Engineer: The target is EKC/KEOPS complex subunit LAGE3 from Bufo, possibly one domain of it: MMAAALQFQLHVPFPCSREAQIAHDSLSPDAEPRKGGVSKTLSVTDNVLHVQWRADEARILRVSVGSFLEHLSLVVQTMARFGPALPGPLTS

The starting nanobody, numbered sequentially along its chain, is: QVQLVESGGGLVQAGDSLRLSCAASGRTFSDYSMGWFRQALGKEREFVAVIFSVADAYYYTDSVKGRFTISRDNAKNTVYLQMNSLKPEDTAVYYCARAANPGGGDDLEESGYDYWGQGTQVTVSS

This is the structural model for those sequences.
């Protein structure tokens, strides 16, 4: 009955460490650490954002990773359009 | 339809390296996540490595971390798996696969991949 907690690591390369850190800060909401059976931890090494999940069930893991990828897509699109200094839609 | 063709498999000794290639036909290659899977005799097929369409984010199964590197060359519509420090337990048929949908969140499951290559055998002897 030892439930091997499901673990998953995602790695996101950026052109430089500043972009990786900006993405880290934009994607580090605390919405995941509730009693939903999943946790997500973000860190940056050099130009790479690392994301570590621990989840009780595969379904929960898949949903959390999918949601993260959707948010990552928005952050990267915003950085490409407006530069890494101000992630977010239409900041002026 | 997309066709995927793997190459680069073979018989090598433990500690050796191999580079697998997967050439994809069709347009918009860069819009899709690409994965490498493997299936050892008598085992279920498993993820090895995935490179996502989103930001070239990537994932490796634990047993290959630090030894395998996934990469893609969009100009050649090709995804690669560089396999270093090979071990006998890496022996398997390796499959290249492309996600069914651009930017999809289901790229973590085998069922999220609709297009598969024929497989290339990698055999690592001690």
């Amino acid at each position: 009955m030892m439930a091997a907690a499901l673990q998953f690591q995602l790695h996101v390369p950026f052109p430089c460490s500043r972009e990786a850190q900006i993405a880290h800060d934009s994607l580090s909401p605390d919405a995941e650490p509730r009693k939903g059976g999943v946790s997500k931890t973000l860190s940056v090494t050099d130009n790479v954002l690392h994301v570590q999940w621990r989840a009780d069930e595969a379904r929960i893991l898949r949903v959390s990773v999918g949601s993260f990828l959707e948010h990552l897509s928005l952050v990267v699109q915003t950085m490409a359009r407006f530069g890494p200094a101000l992630p977010g839609p239409l900041t002026s | 339809q997309v066709q995927l063709v793997e190459s680069g498999g073979g018989l090598v000794q433990a500690g050796d390296s191999l580079r697998l290639s997967c050439a994809a036909s069709g347009r918009t290659f860069s819009d899709y996540s690409m994965g490498w899977f493997r299936q050892a005799l008598g085992k279920e097929r498993e993820f090895v490595a995935v490179i996502f369409s989103v930001a070239d984010a990537y994932y490796y199964t634990d047993s290959v971390k630090g030894r395998f590197t996934i990469s893609r060359d969009n100009a050649k519509n090709t995804v690669y798996l560089q396999m270093n420090s090979l071990k006998p337990e890496d022996t398997a048929v390796y499959y290249c696969a492309r996600a069914a949908n651009p930017g999809g969140g289901d790229d973590l499951e085998e069922s999220g991949y609709d297009y598969w290559g024929q497989g290339t055998q990698v055999t690592v002897s001690s």

Where does it sit?

Analyst: Against target strand residues F8 to P13 and a helix running through R62, V65, L69, L72 and S73. The binder's CDR2 spans strand and helix, CDR3 reaches F8, R62 and V65, and framework K65 hydrogen-bonds to target Q9. All structures and effects here are computed, not measured experimentally.

Engineer: What do A99D, A100G and L108G do together in CDR3?

Analyst: The variant is expected to be a much weaker binder. Positions 99 and 100 make no lasting contact before or after, while G108 loses leucine's packing against target F8 and V65. That loss plausibly matters, though the other mutations could disturb the loop.

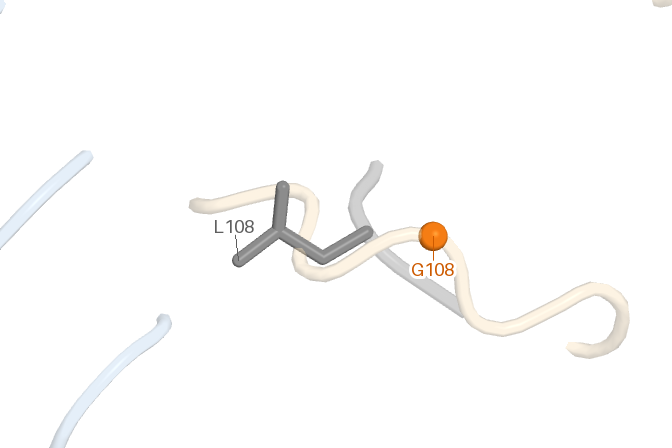
L108G, with the old binder laid onto the new pose and no target residue near enough to draw; close-ups show old side chains gray, new ones orange and target residues blue. Throughout, dashed lines are the polar contacts of just the one model drawn; the description keeps to bonds found in a majority of the models.

Engineer: And Y58T in CDR2, with G105V and D106F in CDR3?

Analyst: The predicted effect is strongly negative. T58 keeps the backbone hydrogen bond to target H11 but loses tyrosine's packing on H11 and P13, and binder A57 leaves target L10 and V12. F106 trades a salt bridge with target R62 for a backbone hydrogen bond to it and packing on F8, R62 and V65. V105 makes no stable contact. No single mutation can be blamed.

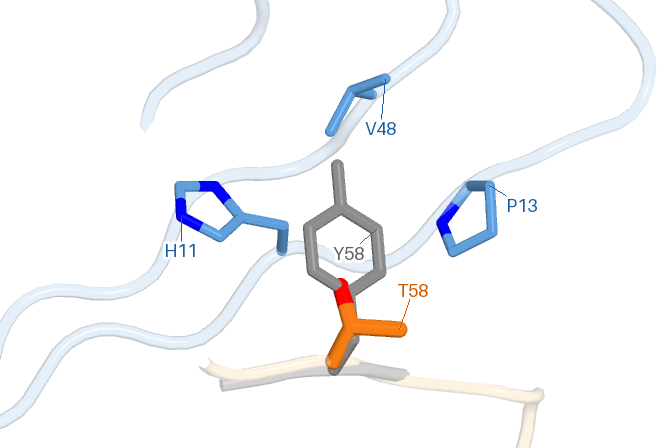
Y58T with target H11, P13 and V48.

Engineer: What about F52L and Y59N in CDR2, plus D106S?

Analyst: This is expected to be a stronger binder, and it becomes the parent sequence. L52 covers target L10 and L69 as phenylalanine does. N59 gives up packing on target F8 to rest against Q9 and hydrogen-bond to its backbone, a good use of an amide beside a strand. S106 drops the R62 salt bridge. Binder V54 gains target L69, while A57 loses L10. The credit belongs to the set.

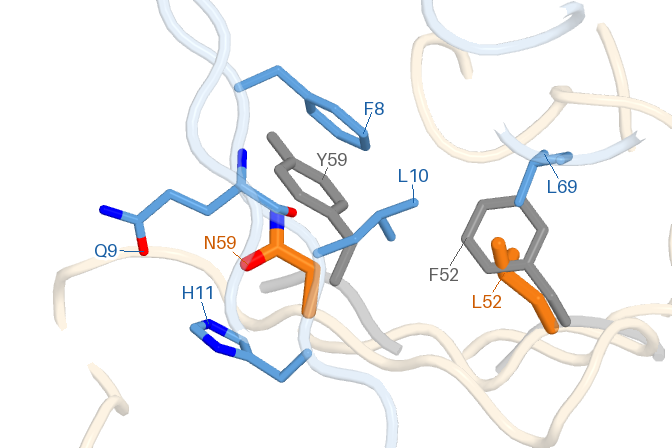
F52L and Y59N with target F8, Q9, L10, H11 and L69.

Engineer: How does A57Y fare on that parent sequence?

Analyst: Its predicted effect is heavily negative. The alanine in CDR2 lies against target V12, and with tyrosine no reliable bound arrangement emerges. I infer that the ring lacks room.

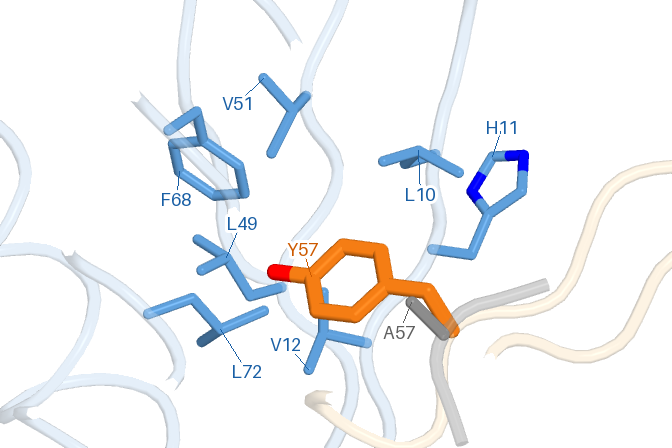
A57Y laid onto the earlier pose, with target L10, H11, V12, L49, V51, F68 and L72.

Engineer: Suppose we combine Y58H, G105V and L108Y.

Analyst: Predicted binding is far weaker. H58 preserves tyrosine's contacts and adds a hydrogen bond to the backbone of target H11. V105 goes from brushing target L69 to packing on R62, and Y108 meets F8 as leucine does. These contacts do not explain the decline.

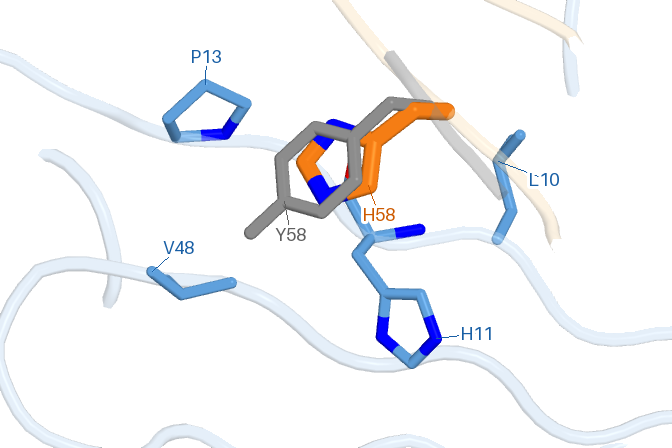
Y58H with target L10, H11, P13 and V48.

Engineer: What does Y58M do alone?

Analyst: It is expected to make a much weaker binder. The nanobody shifts, and position 58 loses both its backbone bond to target H11 and its packing on H11 and P13. A flexible chain seems a poor substitute for the flat ring.

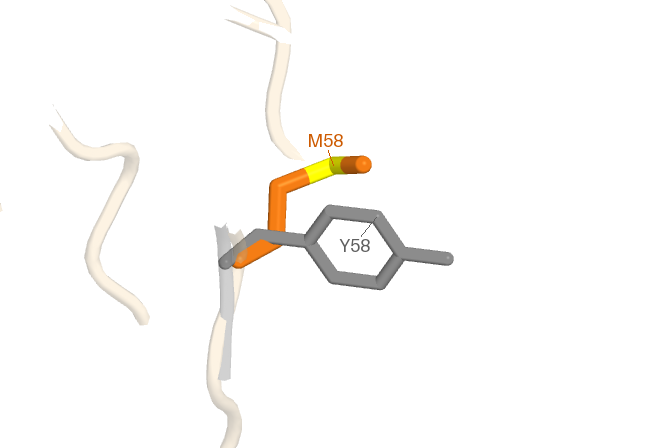
Y58M, with the old binder laid onto the new pose and no target residue within drawing range.

Engineer: And Y58T by itself?

Analyst: The predicted effect is sharply negative here too. The binder moves, T58 holds neither target H11 nor P13, and binder L108 comes off F8. Although the lost hydrogen bond uses backbone atoms, tyrosine's side chain probably helps keep this segment seated.

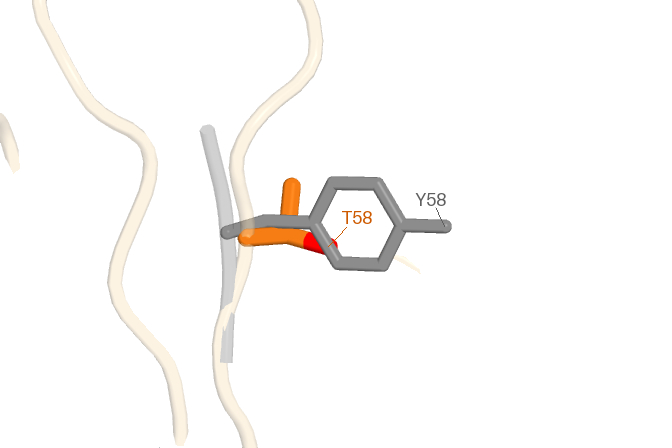
Y58T, with the old binder laid onto the new pose and no target residue close enough to show.

Engineer: What happens with A57S?

Analyst: A far weaker binder is expected. Alanine's contact with target V12 gives way to a complex that cannot be modelled confidently. Serine adds only a hydroxyl, so this nonpolar spot may reject polarity as well as bulk.

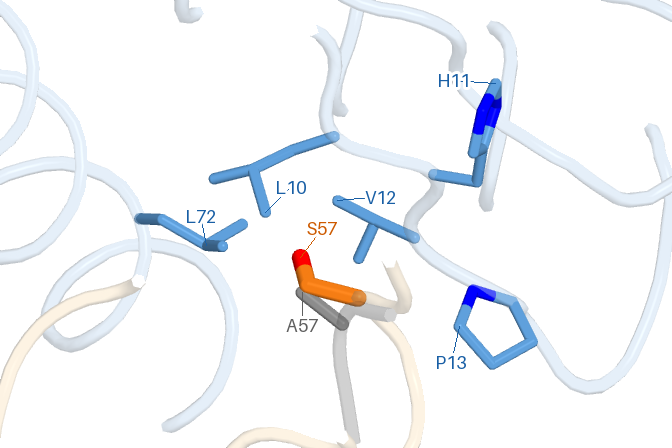
A57S laid onto the earlier pose, with target L10, H11, V12, P13 and L72.

Engineer: What about its CDR2 neighbor, with D56I?

Analyst: The predicted effect is strongly negative, with no dependable placement of the binder. Aspartate only grazes target H11 and P13, so contacts explain little. It may support a loop shape that branched isoleucine disfavors.

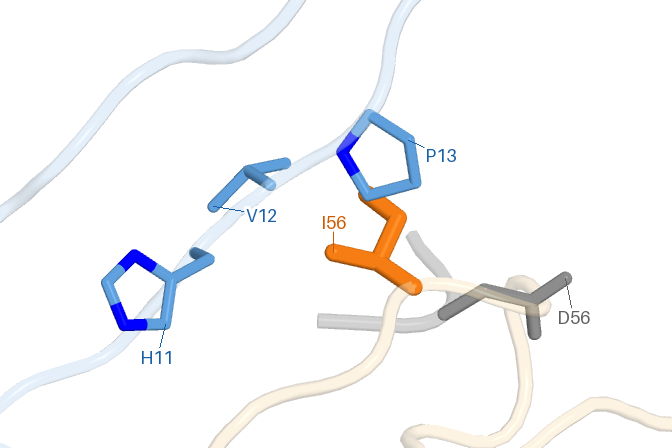
D56I laid onto the earlier pose, with target H11, V12 and P13.

Engineer: How does D107W in CDR3 turn out?

Analyst: The predicted effect is positive, and this variant becomes the parent sequence. Aspartate has no lasting contact, whereas tryptophan lies against target F8, V65 and L69. Its broad ring likely helps by covering a hydrophobic patch between strand and helix, which a charged side chain suits poorly.

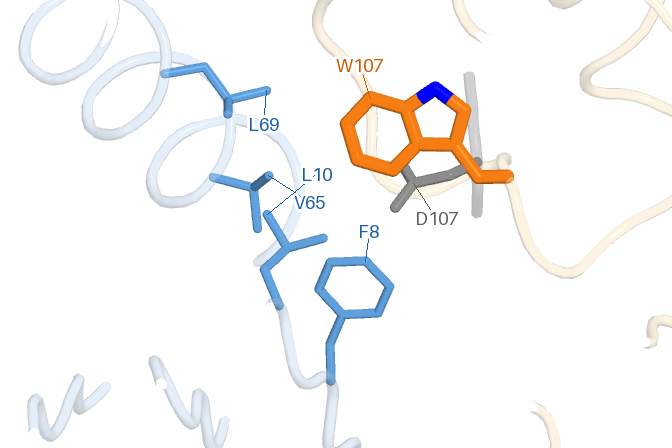
D107W with target F8, L10, V65 and L69.

Engineer: And G103A in the same loop?

Analyst: Predicted binding is essentially unchanged. Neither residue engages the target, so the parent sequence stays.

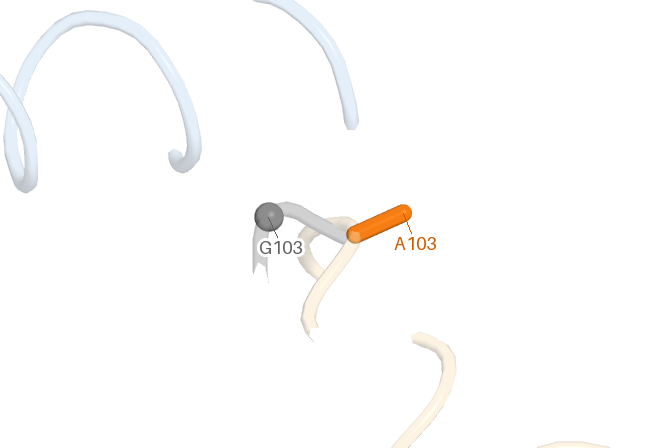
G103A, with no target residue near enough to draw.

Engineer: What comes of L52H, Y58N and S106D?

Analyst: The variant is expected to bind far more weakly and has no trustworthy pose. Polar residues replace the leucine on target L10 and L69 and the tyrosine on H11 and P13, while S106 only skims R62. Lost packing is a plausible cause, but the mutations cannot be separated.

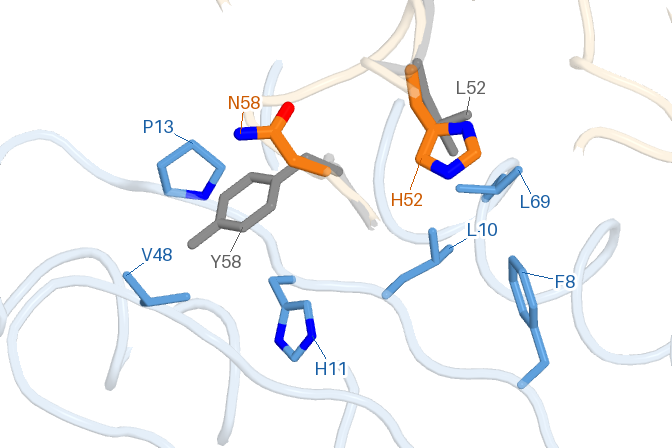
Y58N and L52H laid onto the earlier pose, with target F8, L10, H11, P13, V48 and L69.

Engineer: Take V54I, A55G and N59Y, all in CDR2.

Analyst: Their predicted effect is very negative, and the binder's position becomes uncertain. In the parent sequence, V54 fits against target L69, L72 and S73, A55 touches L72, and N59 bonds to Q9's backbone. Added bulk, a missing methyl or the loss of that amide could each contribute.

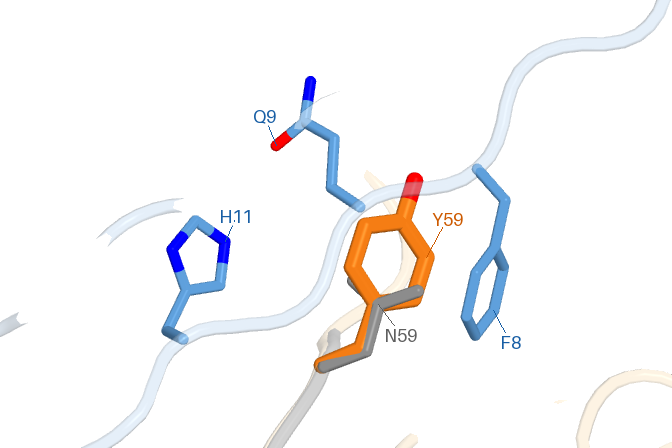
N59Y laid onto the earlier pose, with target F8, Q9 and H11.

Engineer: What does G104P do in CDR3?

Analyst: The predicted effect is neutral. Proline reaches target G66, where glycine has no stable contact, but brings no evident benefit and is not kept.

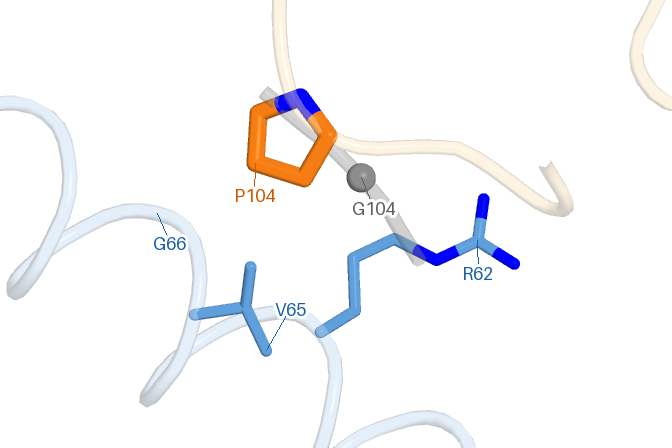
G104P with target R62, V65 and G66.

Engineer: How about A57L, Y58Q and N59Y?

Analyst: This is expected to be a much weaker binder, with no convincing docked arrangement. Leucine enlarges an alanine that lightly touches target L10 through P13, glutamine removes the ring on H11 and P13, and tyrosine replaces the amide bonded to Q9. The first two echo the single mutations at those positions, though their shares are unknown.

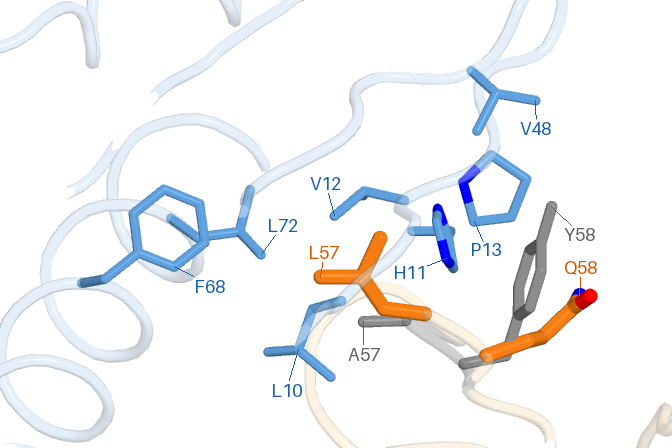
Y58Q and A57L laid onto the earlier pose, with target L10, H11, V12, P13, V48, F68 and L72.

Engineer: And G104S?

Analyst: Expected binding stays about level, so the parent sequence stands. Like glycine, serine forms no lasting target contact.

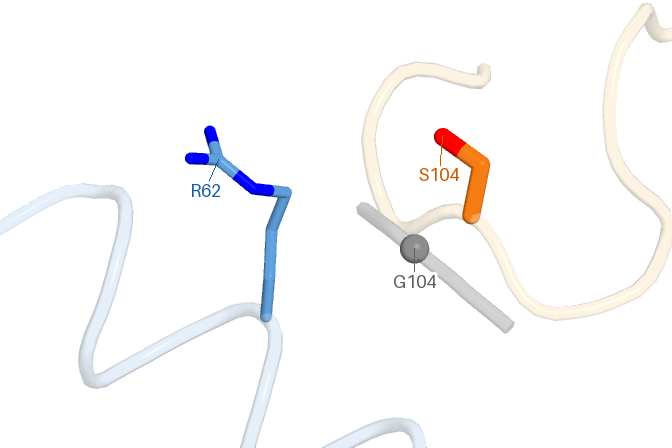
G104S with target R62.

Engineer: What is the effect of V54L?

Analyst: It is predicted to be strongly negative. The binder shifts, and position 54 leaves target L69, L72 and S73 for packing and backbone hydrogen bonds with S67 and E70. Binder A55 also loses L72. The longer leucine apparently cannot fit where valine sits.

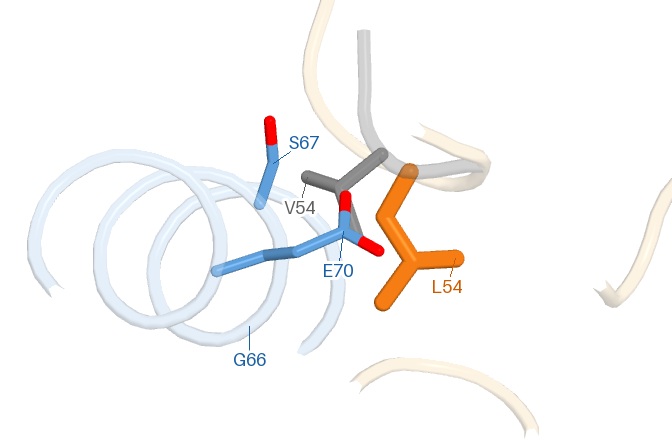
V54L, with the old binder laid onto the new pose, and target G66, S67 and E70.

Engineer: Which design is best overall?

Analyst: The one carrying F52L, Y59N, D106S and D107W. It has a confidently modelled interface and is expected to be a much stronger binder than the start.

Its sequence is: QVQLVESGGGLVQAGDSLRLSCAASGRTFSDYSMGWFRQALGKEREFVAVILSVADAYNYTDSVKGRFTISRDNAKNTVYLQMNSLKPEDTAVYYCARAANPGGGSWLEESGYDYWGQGTQVTVSS

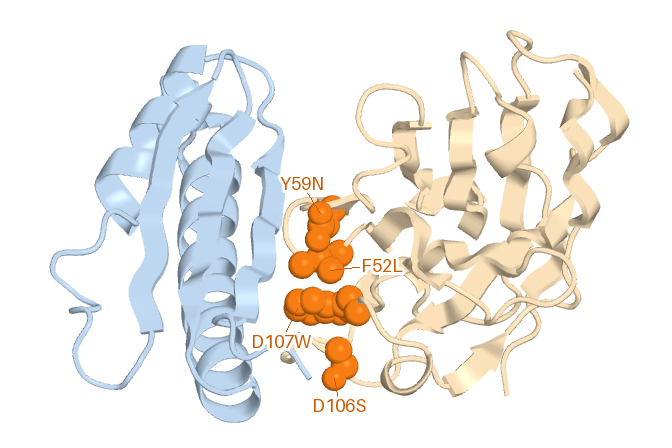
The final complex, with the target pale blue, the binder pale orange and side chains that differ from the start as orange spheres.

Engineer: So what does this target want from a binder?

Analyst: The predictions favor hydrophobic cover on the helix and neighboring strand, with hydrogen bonds along that strand. In CDR2, that means leucine at 52 on target L10 and L69, compact valine at 54 on L69, L72 and S73, and alanine at 55 on L72. Tyrosine at 58 packs on H11 and P13 and pairs with H11's backbone, while binder N59 and K65 bond to Q9. In CDR3, tryptophan at 107 covers F8, V65 and L69, with leucine at 108 also on F8.

They disfavor replacing binder Y58, adding bulk or polarity at 57, lengthening V54 and putting isoleucine at 56. The salt bridge from 106 to target R62 appears dispensable, and the small changes tried at 103 and 104 make little difference.